The target was a sulfotransferase from Clupeocephala, possibly a single domain of the protein, with the sequence MSSSSYIEYHGLLLHHTAHTAESLEYAENFSVEDTDVFAVTYPKSGSVWMQEILPLVLNGGDLTPIKTIPNWDRVPWLEEIRLAQVVDQLASPRGLMSHFTYNLMPPSFHTSKAKVIYVMRNPKDVLVSSYYFHQMASFLEDPGTFDEFMEKFLEGRVLFGKWTDHIKSWKRAELGDRILFITYEEMVQVNI

The starting design was a 63-residue minibinder with the sequence MRIETKRILDIDGNYYELVMVFDDDGNLIRFRFRFISARGQEFVSESDDPEELEYVLVRAELV

In silico complex, binder last:
Amino acid sequence: MSSSSYIEYHGLLLHHTAHTAESLEYAENFSVEDTDVFAVTYPKSGSVWMQEILPLVLNGGDLTPIKTIPNWDRVPWLEEIRLAQVVDQLASPRGLMSHFTYNLMPPSFHTSKAKVIYVMRNPKDVLVSSYYFHQMASFLEDPGTFDEFMEKFLEGRVLFGKWTDHIKSWKRAELGDRILFITYEEMVQVNI
Amino acid sequence: MRIETKRILDIDGNYYELVMVFDDDGNLIRFRFRFISARGQEFVSESDDPEELEYVLVRAELV
């Protein structure tokens, strides 16, 4: 029996070490606050940059209150196994991140005033970044050739599904002024 | 005992370093994962748990 590293959640492919039934249920029942800001991306589309920038924006440029919090915990990841452990360290306004499509955001998000920054990236660069990472991590799963990996990517046989479906989900969301669309390329040129 | 080291600088300027130590039977004994963002922020994880290695690599892929 092959190790089933992947689980399916509402049509999305997820990895069992980062997500469990318990953590996904916690995310579904998560209480979104009106002051929350979600940085939402397809994977490899700027989460690292957002984790570094969003705390600065929310704290007026002063990181002193959160310097003791590890970098990956400063903008907690909604759907991951560690959310419950880390989110209580943050005071409002909270910066959070997610790779969910719009329909999977918790019900409380839809009734809140929380805002979203959706970061898009050239899909060729997303593909290249993902491929290079998988080459380093080939211990877990050999990515094969670039062409083989590109086929998986285009078919959505990768974590969090097809890039195009992810963007369409958020573009159709009708959130009005609650959502800001930016590109990774614009963001890195500002040199914050 | 066998040590494998992998180092990558990705197209965004992020640095990844993975050191894995295996016993003579090929079992993972320990790993050290180090990530340095293009802006200089660092994350380090070191453990003897193969499942923690999987989590860390998945987390790094998705960031």

The site combined target helices, which carried Val48, Trp72, Phe133 and Met136, with loops bearing His99, Phe139, Leu159 and Phe160. Charged target residues, including Glu52, Glu80 and Arg121, offered polar partners. The binder met this surface with four strands, their loops and a C-terminal helix. All structures and binding outcomes below were computed, and none was measured experimentally. Each variant was made from, and compared with, the best design so far, termed the incumbent.

## Val58→Thr

Val58, in the binder's helix, rested against target His15. With Val58→Thr, predicted binding was essentially unchanged, and the starting design remained the incumbent. Threonine, similar in shape to valine, preserved the contact and added a hydrogen bond to His15. That bond may only have repaid the cost of taking a hydroxyl out of water.

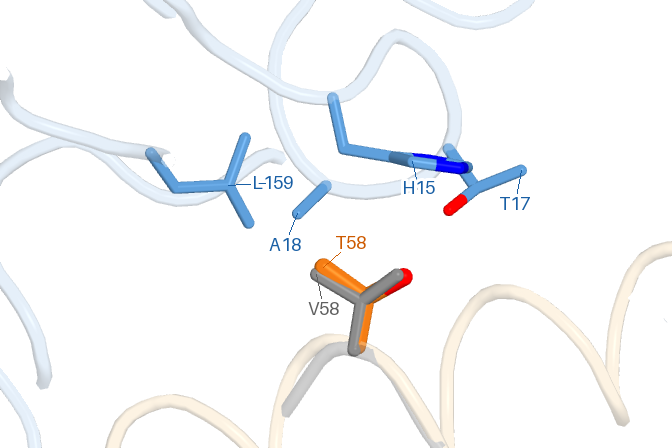
Val58→Thr near target His15, Thr17, Ala18 and Leu159, with the old side chain gray, the new one orange and target residues blue. The close-ups each come from a single predicted structure, whose polar contacts are dashed; the text counts only contacts that most of the models share.

## Phe35→Ile

Phe35, on the binder's third strand, lay against target Val48. Under Phe35→Ile, computed binding stayed level, and the edit was not kept. The shorter isoleucine lost Val48 and only grazed target Trp72, suggesting that the original contact contributed little.

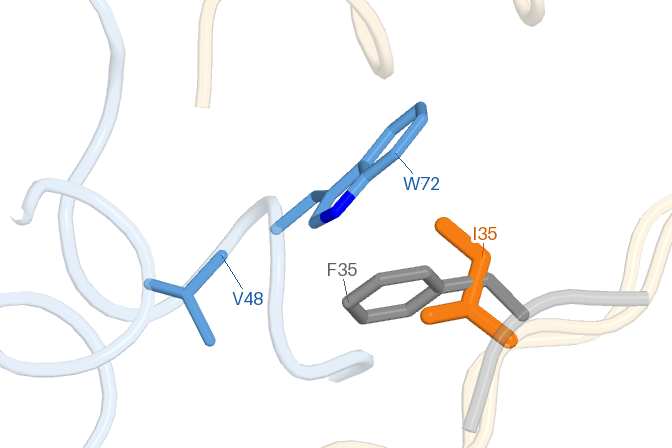
Phe35→Ile with target Val48 and Trp72.

## Glu61→Met

Glu61, in the binder's helix, contacted target Phe133 and His134 and hydrogen-bonded to the latter. The edit Glu61→Met was predicted to help binding, and this variant became the incumbent. Methionine retained both neighbours without the hydrogen bond. A flexible, uncharged side chain probably suited these rings better than a carboxylate, which is costly to shield from water.

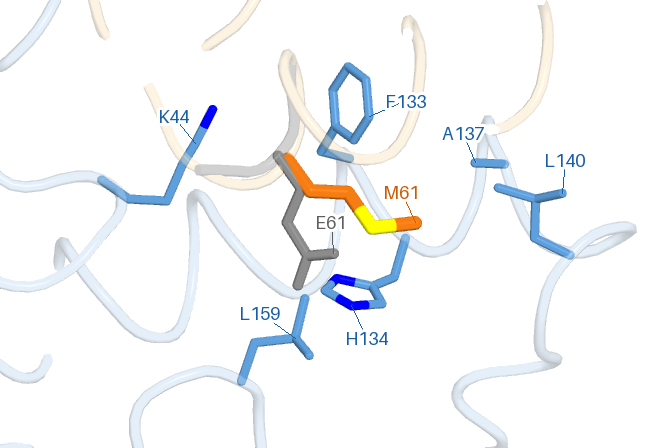
Glu61→Met among target Lys44, Phe133, His134 and Leu140.

## Phe43→Tyr

Phe43, on the binder's fourth strand, leaned on target Trp72. Phe43→Tyr left the modelled complex about as stable as before and was set aside. Tyrosine made the same aromatic contact, while its hydroxyl found no hydrogen-bonding partner on the target and so apparently added nothing.

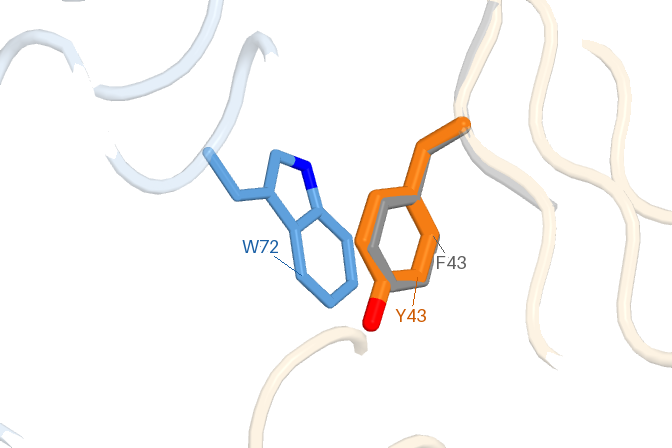
Phe43→Tyr beside target Trp72.

## Lys6→Arg

Lys6, on the binder's first strand, lay along target Met136 and Phe139. For Lys6→Arg, the prediction was little change in binding, so the incumbent stood. Arginine kept both contacts and formed hydrogen bonds to target Ser138 and the Met136 backbone. These may have largely replaced bonds to water, leaving no clear net gain.

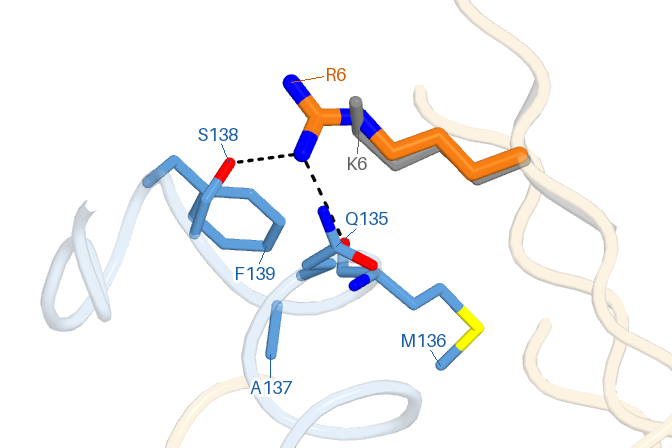
Lys6→Arg with target Met136, Ser138 and Phe139.

## Phe35→His

Phe35→His placed a smaller, polar ring at the binder strand position that touched target Val48. Expected binding held steady, and phenylalanine was retained. Histidine maintained the Val48 contact and hydrogen-bonded to target Trp72. Taken with the isoleucine variant, this suggested a permissive position, where neither aromatic character nor an extra hydrogen bond mattered much.

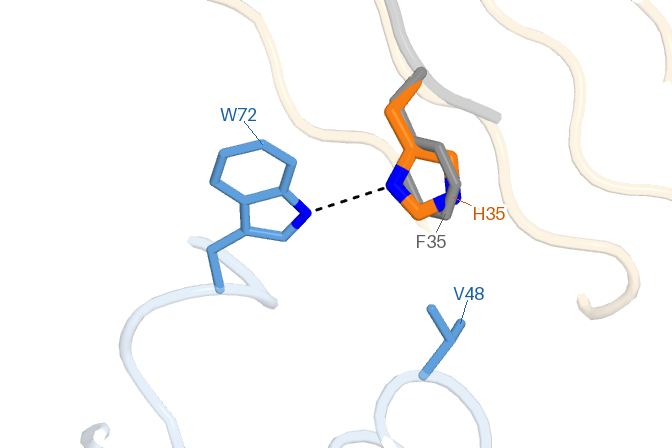
Phe35→His with target Val48 and Trp72.

## Leu57→Glu

Leu57, in the binder's helix, sat against target Phe139 and Leu140. The edit Leu57→Glu was predicted to hurt binding and was discarded. Glutamate contacted target Ala137 and Ser138 instead, hydrogen-bonding to Ser138 and to the backbone of Ser138 and Phe139. Meanwhile, binder Lys6, Leu18 and Met20 all lost their hold on Phe139. The charge appeared to disrupt a hydrophobic cluster around that ring, a loss the new polar bonds did not make up.

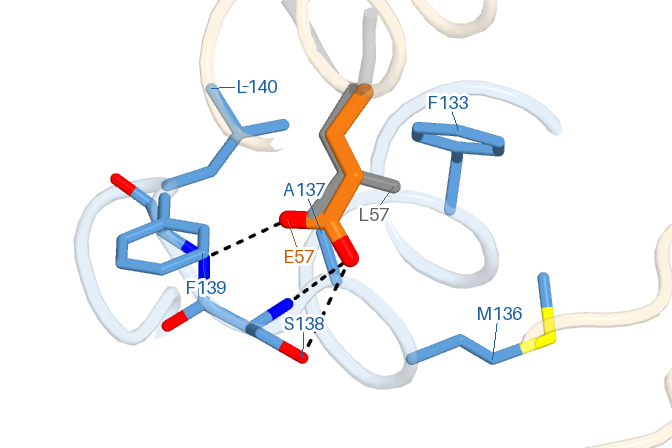
Leu57→Glu near target Ala137, Ser138, Phe139 and Leu140.

## Leu53→Trp and Met61→His

Two edits to the binder's helix were combined: Leu53→Trp, where leucine touched target Phe139, and Met61→His, where methionine touched target Phe133 and His134. Together they left the computed stability of the complex about the same, and neither was adopted. Tryptophan gave up Phe139 and merely brushed target Leu140, although binder Leu28 now reached Phe139. Histidine kept methionine's partners and added target Lys44 and Ser130. Both edits might have been harmless, or a gain might have masked a loss.

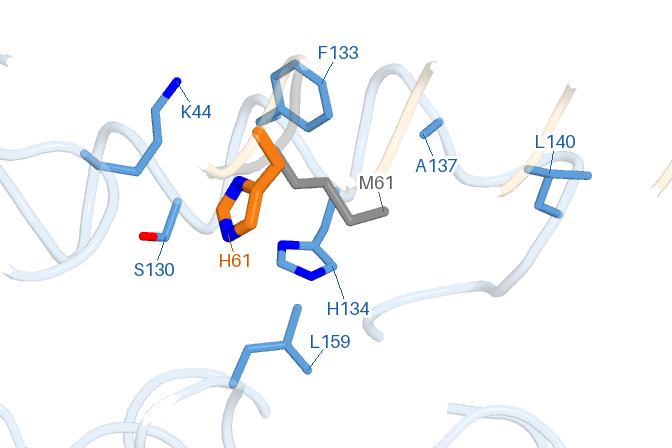
Met61→His among target Lys44, Ser130, Phe133 and His134.

## Leu18→Trp

Leu18, on the binder's second strand, contacted target Phe139. With Leu18→Trp, predicted binding was greatly weakened, and the incumbent was retained. Tryptophan lay against target Phe133 and Met136 instead, and the binder shifted on the target, with its Tyr16 losing Met136 and its Lys6 losing Phe139. The bulky ring probably could not fit where leucine had, displacing the binder from a more favorable position.

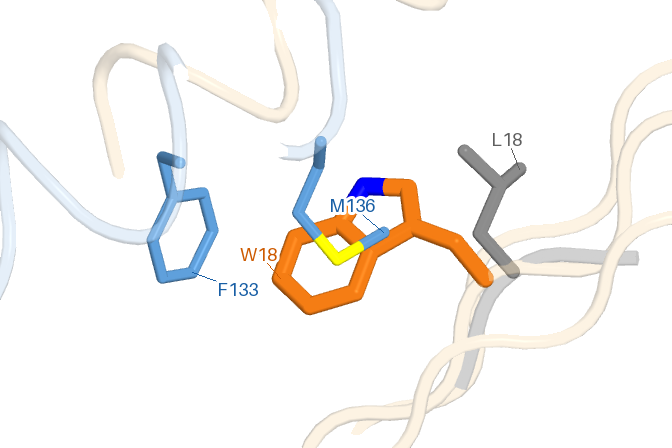
Leu18→Trp with target Phe133 and Met136, the old binder superimposed on the new pose.

## Leu18→Ser and Ser37→Met

Leu18→Ser altered the same binder contact with target Phe139, while Ser37→Met replaced a third-strand residue that hydrogen-bonded to target Glu52. Computed binding fell sharply, and both edits were dropped. The new serine touched target Met136 rather than Phe139. Methionine exchanged the Glu52 bond for contacts with target Trp49 and Tyr184. Either edit could have been responsible, although both variants at position 18 were consistent with a need for a medium-sized hydrophobic residue facing Phe139.

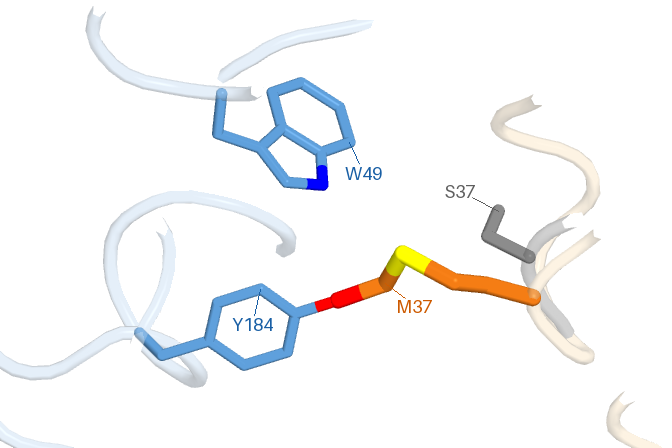
Ser37→Met with target Trp49 and Tyr184, the old binder superimposed on the new pose.

## Leu62→Asp

Leu62, at the end of the binder's helix, nestled among target Pro43, Trp77, Leu159 and Phe160, while its backbone hydrogen-bonded to target His99. The edit Leu62→Asp was expected to impair binding and was not carried forward. Aspartate preserved the backbone bond and the Trp77 contact but lost the rest. A short, charged side chain presumably left this nonpolar pocket underfilled while also paying to shed its water.

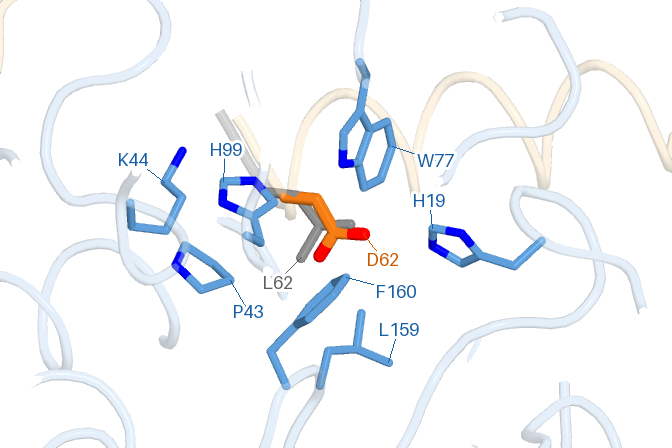
Leu62→Asp among target Pro43, Trp77, His99, Leu159 and Phe160.

## Asp12→Arg and Ala60→Met

Asp12, in a binder loop, formed a salt bridge with target Arg121 and a hydrogen bond with target Tyr184. Ala60, in the binder's helix, touched target Trp72 and Phe133, and its backbone bonded to target Lys44. Asp12→Arg with Ala60→Met destabilized the modelled complex, so the incumbent stood. Arginine made no lasting contact with the target, while methionine kept Lys44 and Phe133 but lost Trp72. Reversing the charge opposite Arg121 was a plausible cause, but the effect of enlarging position 60 could not be separated from it.

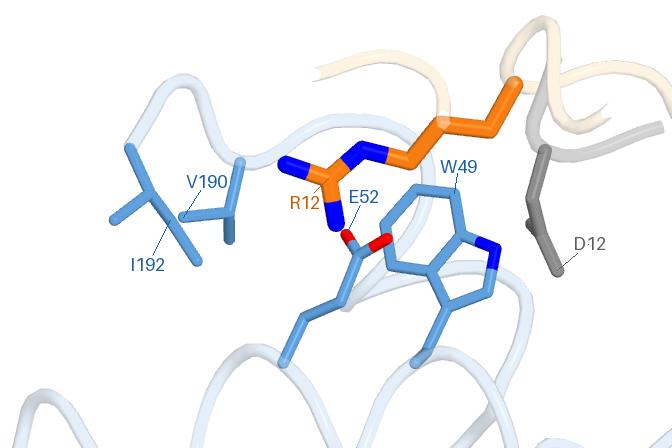
Asp12→Arg near target Trp49, Glu52, Val190 and Ile192, the old binder superimposed on the new pose.

## Val63→Trp

Val63, the binder's C-terminal residue, touched target Val48 and made a backbone hydrogen bond to target Lys44. With Val63→Trp, predicted binding improved, and this variant, which also carried Met61, became the incumbent. Tryptophan remained against Val48, but its backbone bonded to target Ser47 instead. Binder Leu62 also came to rest against target His99, while contacts around target Trp72 were rearranged. The larger ring may have seated the terminus more snugly, although the contacts alone did not clearly explain the gain.

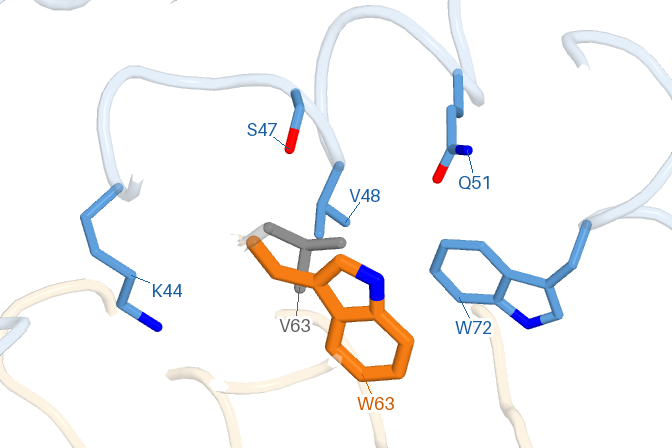
Val63→Trp with target Lys44, Ser47, Val48, Gln51 and Trp72.

## Phe33→Met and Tyr55→Asp

Binder Phe33 only skimmed target Met136. Tyr55, in the binder's helix, spread across target Thr17, Ala18, Ile81 and Arg82 and hydrogen-bonded to target Glu80. Under Phe33→Met with Tyr55→Asp, expected binding dropped steeply, and the variant was rejected. No reliable bound arrangement emerged, so new contacts could not be assigned. Replacing a broad ring with a negative charge near Glu80 seemed the likelier cause, but Phe33 might also have supported the binder's own fold.

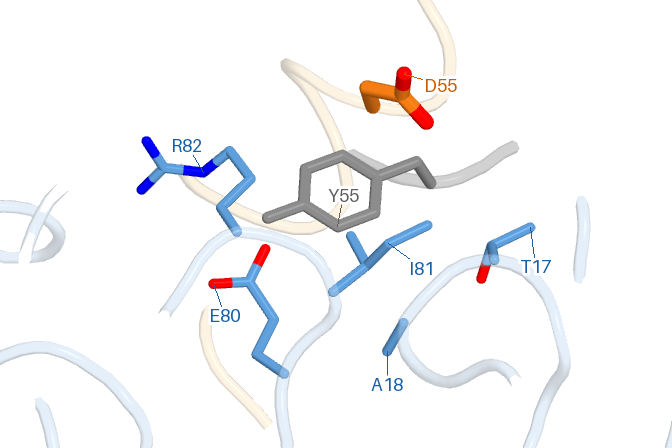
Tyr55→Asp with target Thr17, Ala18, Glu80, Ile81 and Arg82.

## Lys6→Arg with Trp63 present

Lys6→Arg was tried on the incumbent carrying Trp63, in which binder Lys6 still touched target Met136 and Phe139. The edit was predicted to make little difference to binding, and lysine stayed. Arginine again kept those contacts and bonded to target Ser138 and the Met136 backbone, reinforcing the inference that these bonds were worth little alone.

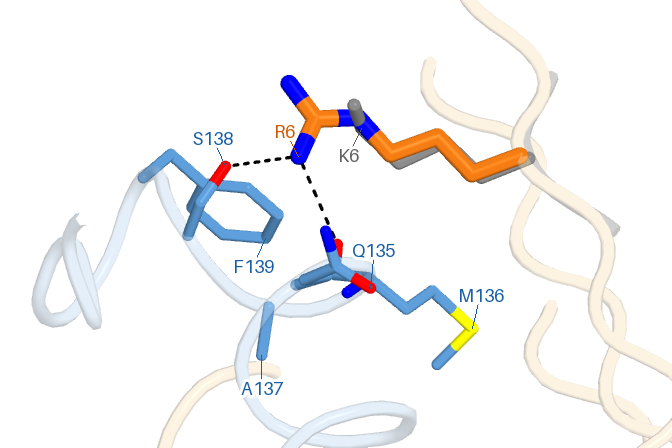
Lys6→Arg with target Met136, Ser138 and Phe139.

## Lys6→Arg and Ile8→Leu

Lys6→Arg was paired with Ile8→Leu on the binder's first strand. Lysine had touched target Met136 and Phe139, and isoleucine only Met136. The pair stabilized the computed complex, and both edits entered the incumbent. Arginine behaved as before, while leucine extended to target Tyr132 and Phe133 as well as Met136. Leucine branches farther from the backbone than isoleucine, which may have let it reach these rings. Since arginine alone had been neutral, the gain probably depended on leucine, although leucine was never tested without arginine.

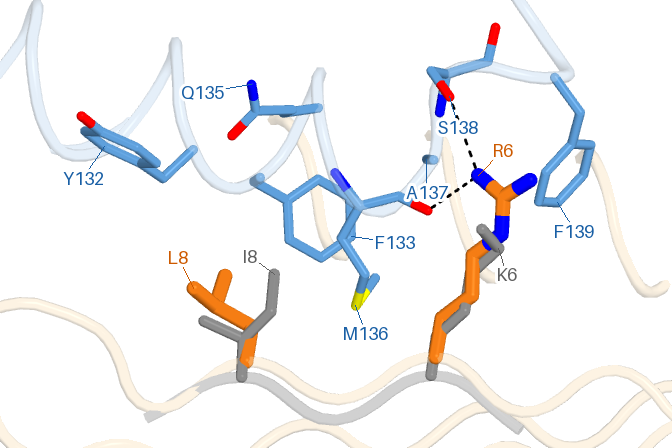
Lys6→Arg and Ile8→Leu with target Tyr132, Phe133, Met136, Ser138 and Phe139.

## Leu8→Phe and Val58→Leu

Leu8→Phe enlarged the binder residue facing target Tyr132, Phe133 and Met136, and Val58→Leu enlarged the one facing target His15. Predicted binding was weakened, and neither edit was kept. Phenylalanine had the same partners as before, while the new leucine added target Thr17 and Ala18. However, binder Tyr55 lost Ala18, binder Glu54 lost His15 while gaining a bond to Thr17, and binder Arg6 lost its bond to target Ser138. Either larger side chain may have crowded its neighbours.

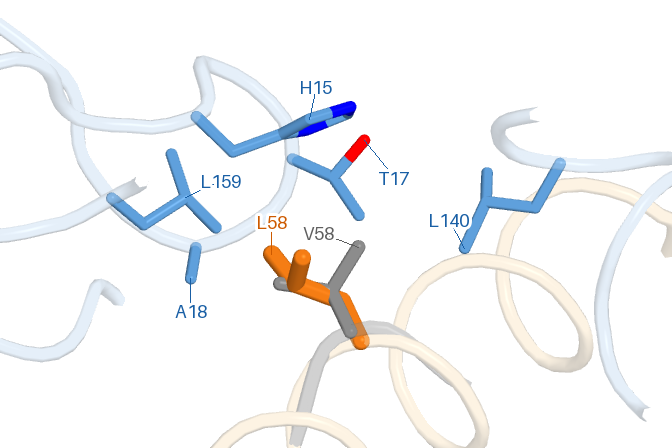
Val58→Leu near target His15, Thr17, Ala18, Leu140 and Leu159.

## The best design and the target's preferences

The best design carried Lys6→Arg, Ile8→Leu, Glu61→Met and Val63→Trp. Its interface was modelled with confidence, and it was predicted to bind far better than the starting design. Its sequence was MRIETRRLLDIDGNYYELVMVFDDDGNLIRFRFRFISARGQEFVSESDDPEELEYVLVRAMLW

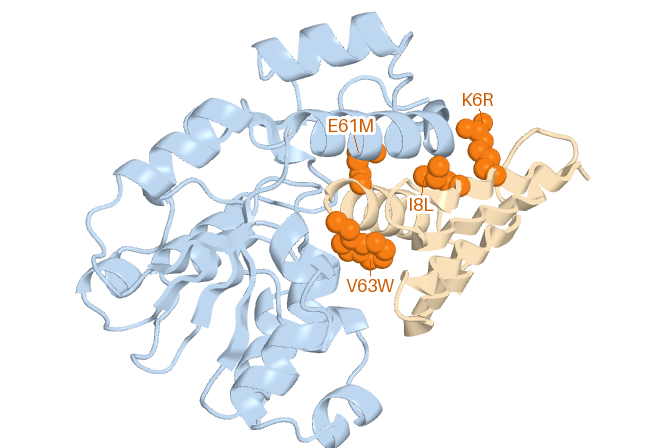
The whole final complex, with the target pale blue, the binder pale orange and side chains that differ from the start as orange spheres.

The predictions favored well-fitted hydrophobic side chains on the binder's helix and terminus: Leu57 against target Phe139 and Leu140, Met61 against target Phe133 and His134, Leu62 in the pocket lined by target Trp77, Leu159 and Phe160, and Trp63 against target Val48. On the binder's strands, they favored Leu18 facing target Phe139 and Leu8, tested alongside Arg6, facing target Tyr132, Phe133 and Met136. Paired edits gave less certain support for keeping an acid at binder position 12 opposite target Arg121, a small hydrogen-bond donor at 37 near target Glu52, and tyrosine at 55 beside target Glu80.

The predictions argued against acidic residues at binder positions 57, 61 and 62, against tryptophan at 18, and against enlarging 8 and 58 together. Binder positions 6, 35, 43 and 58 tolerated modest single changes, but added hydrogen bonds alone brought no clear benefit. Overall, the modelled target favored nonpolar side chains sized to its aromatic patches and pocket, with the existing polar pairings preserved around them.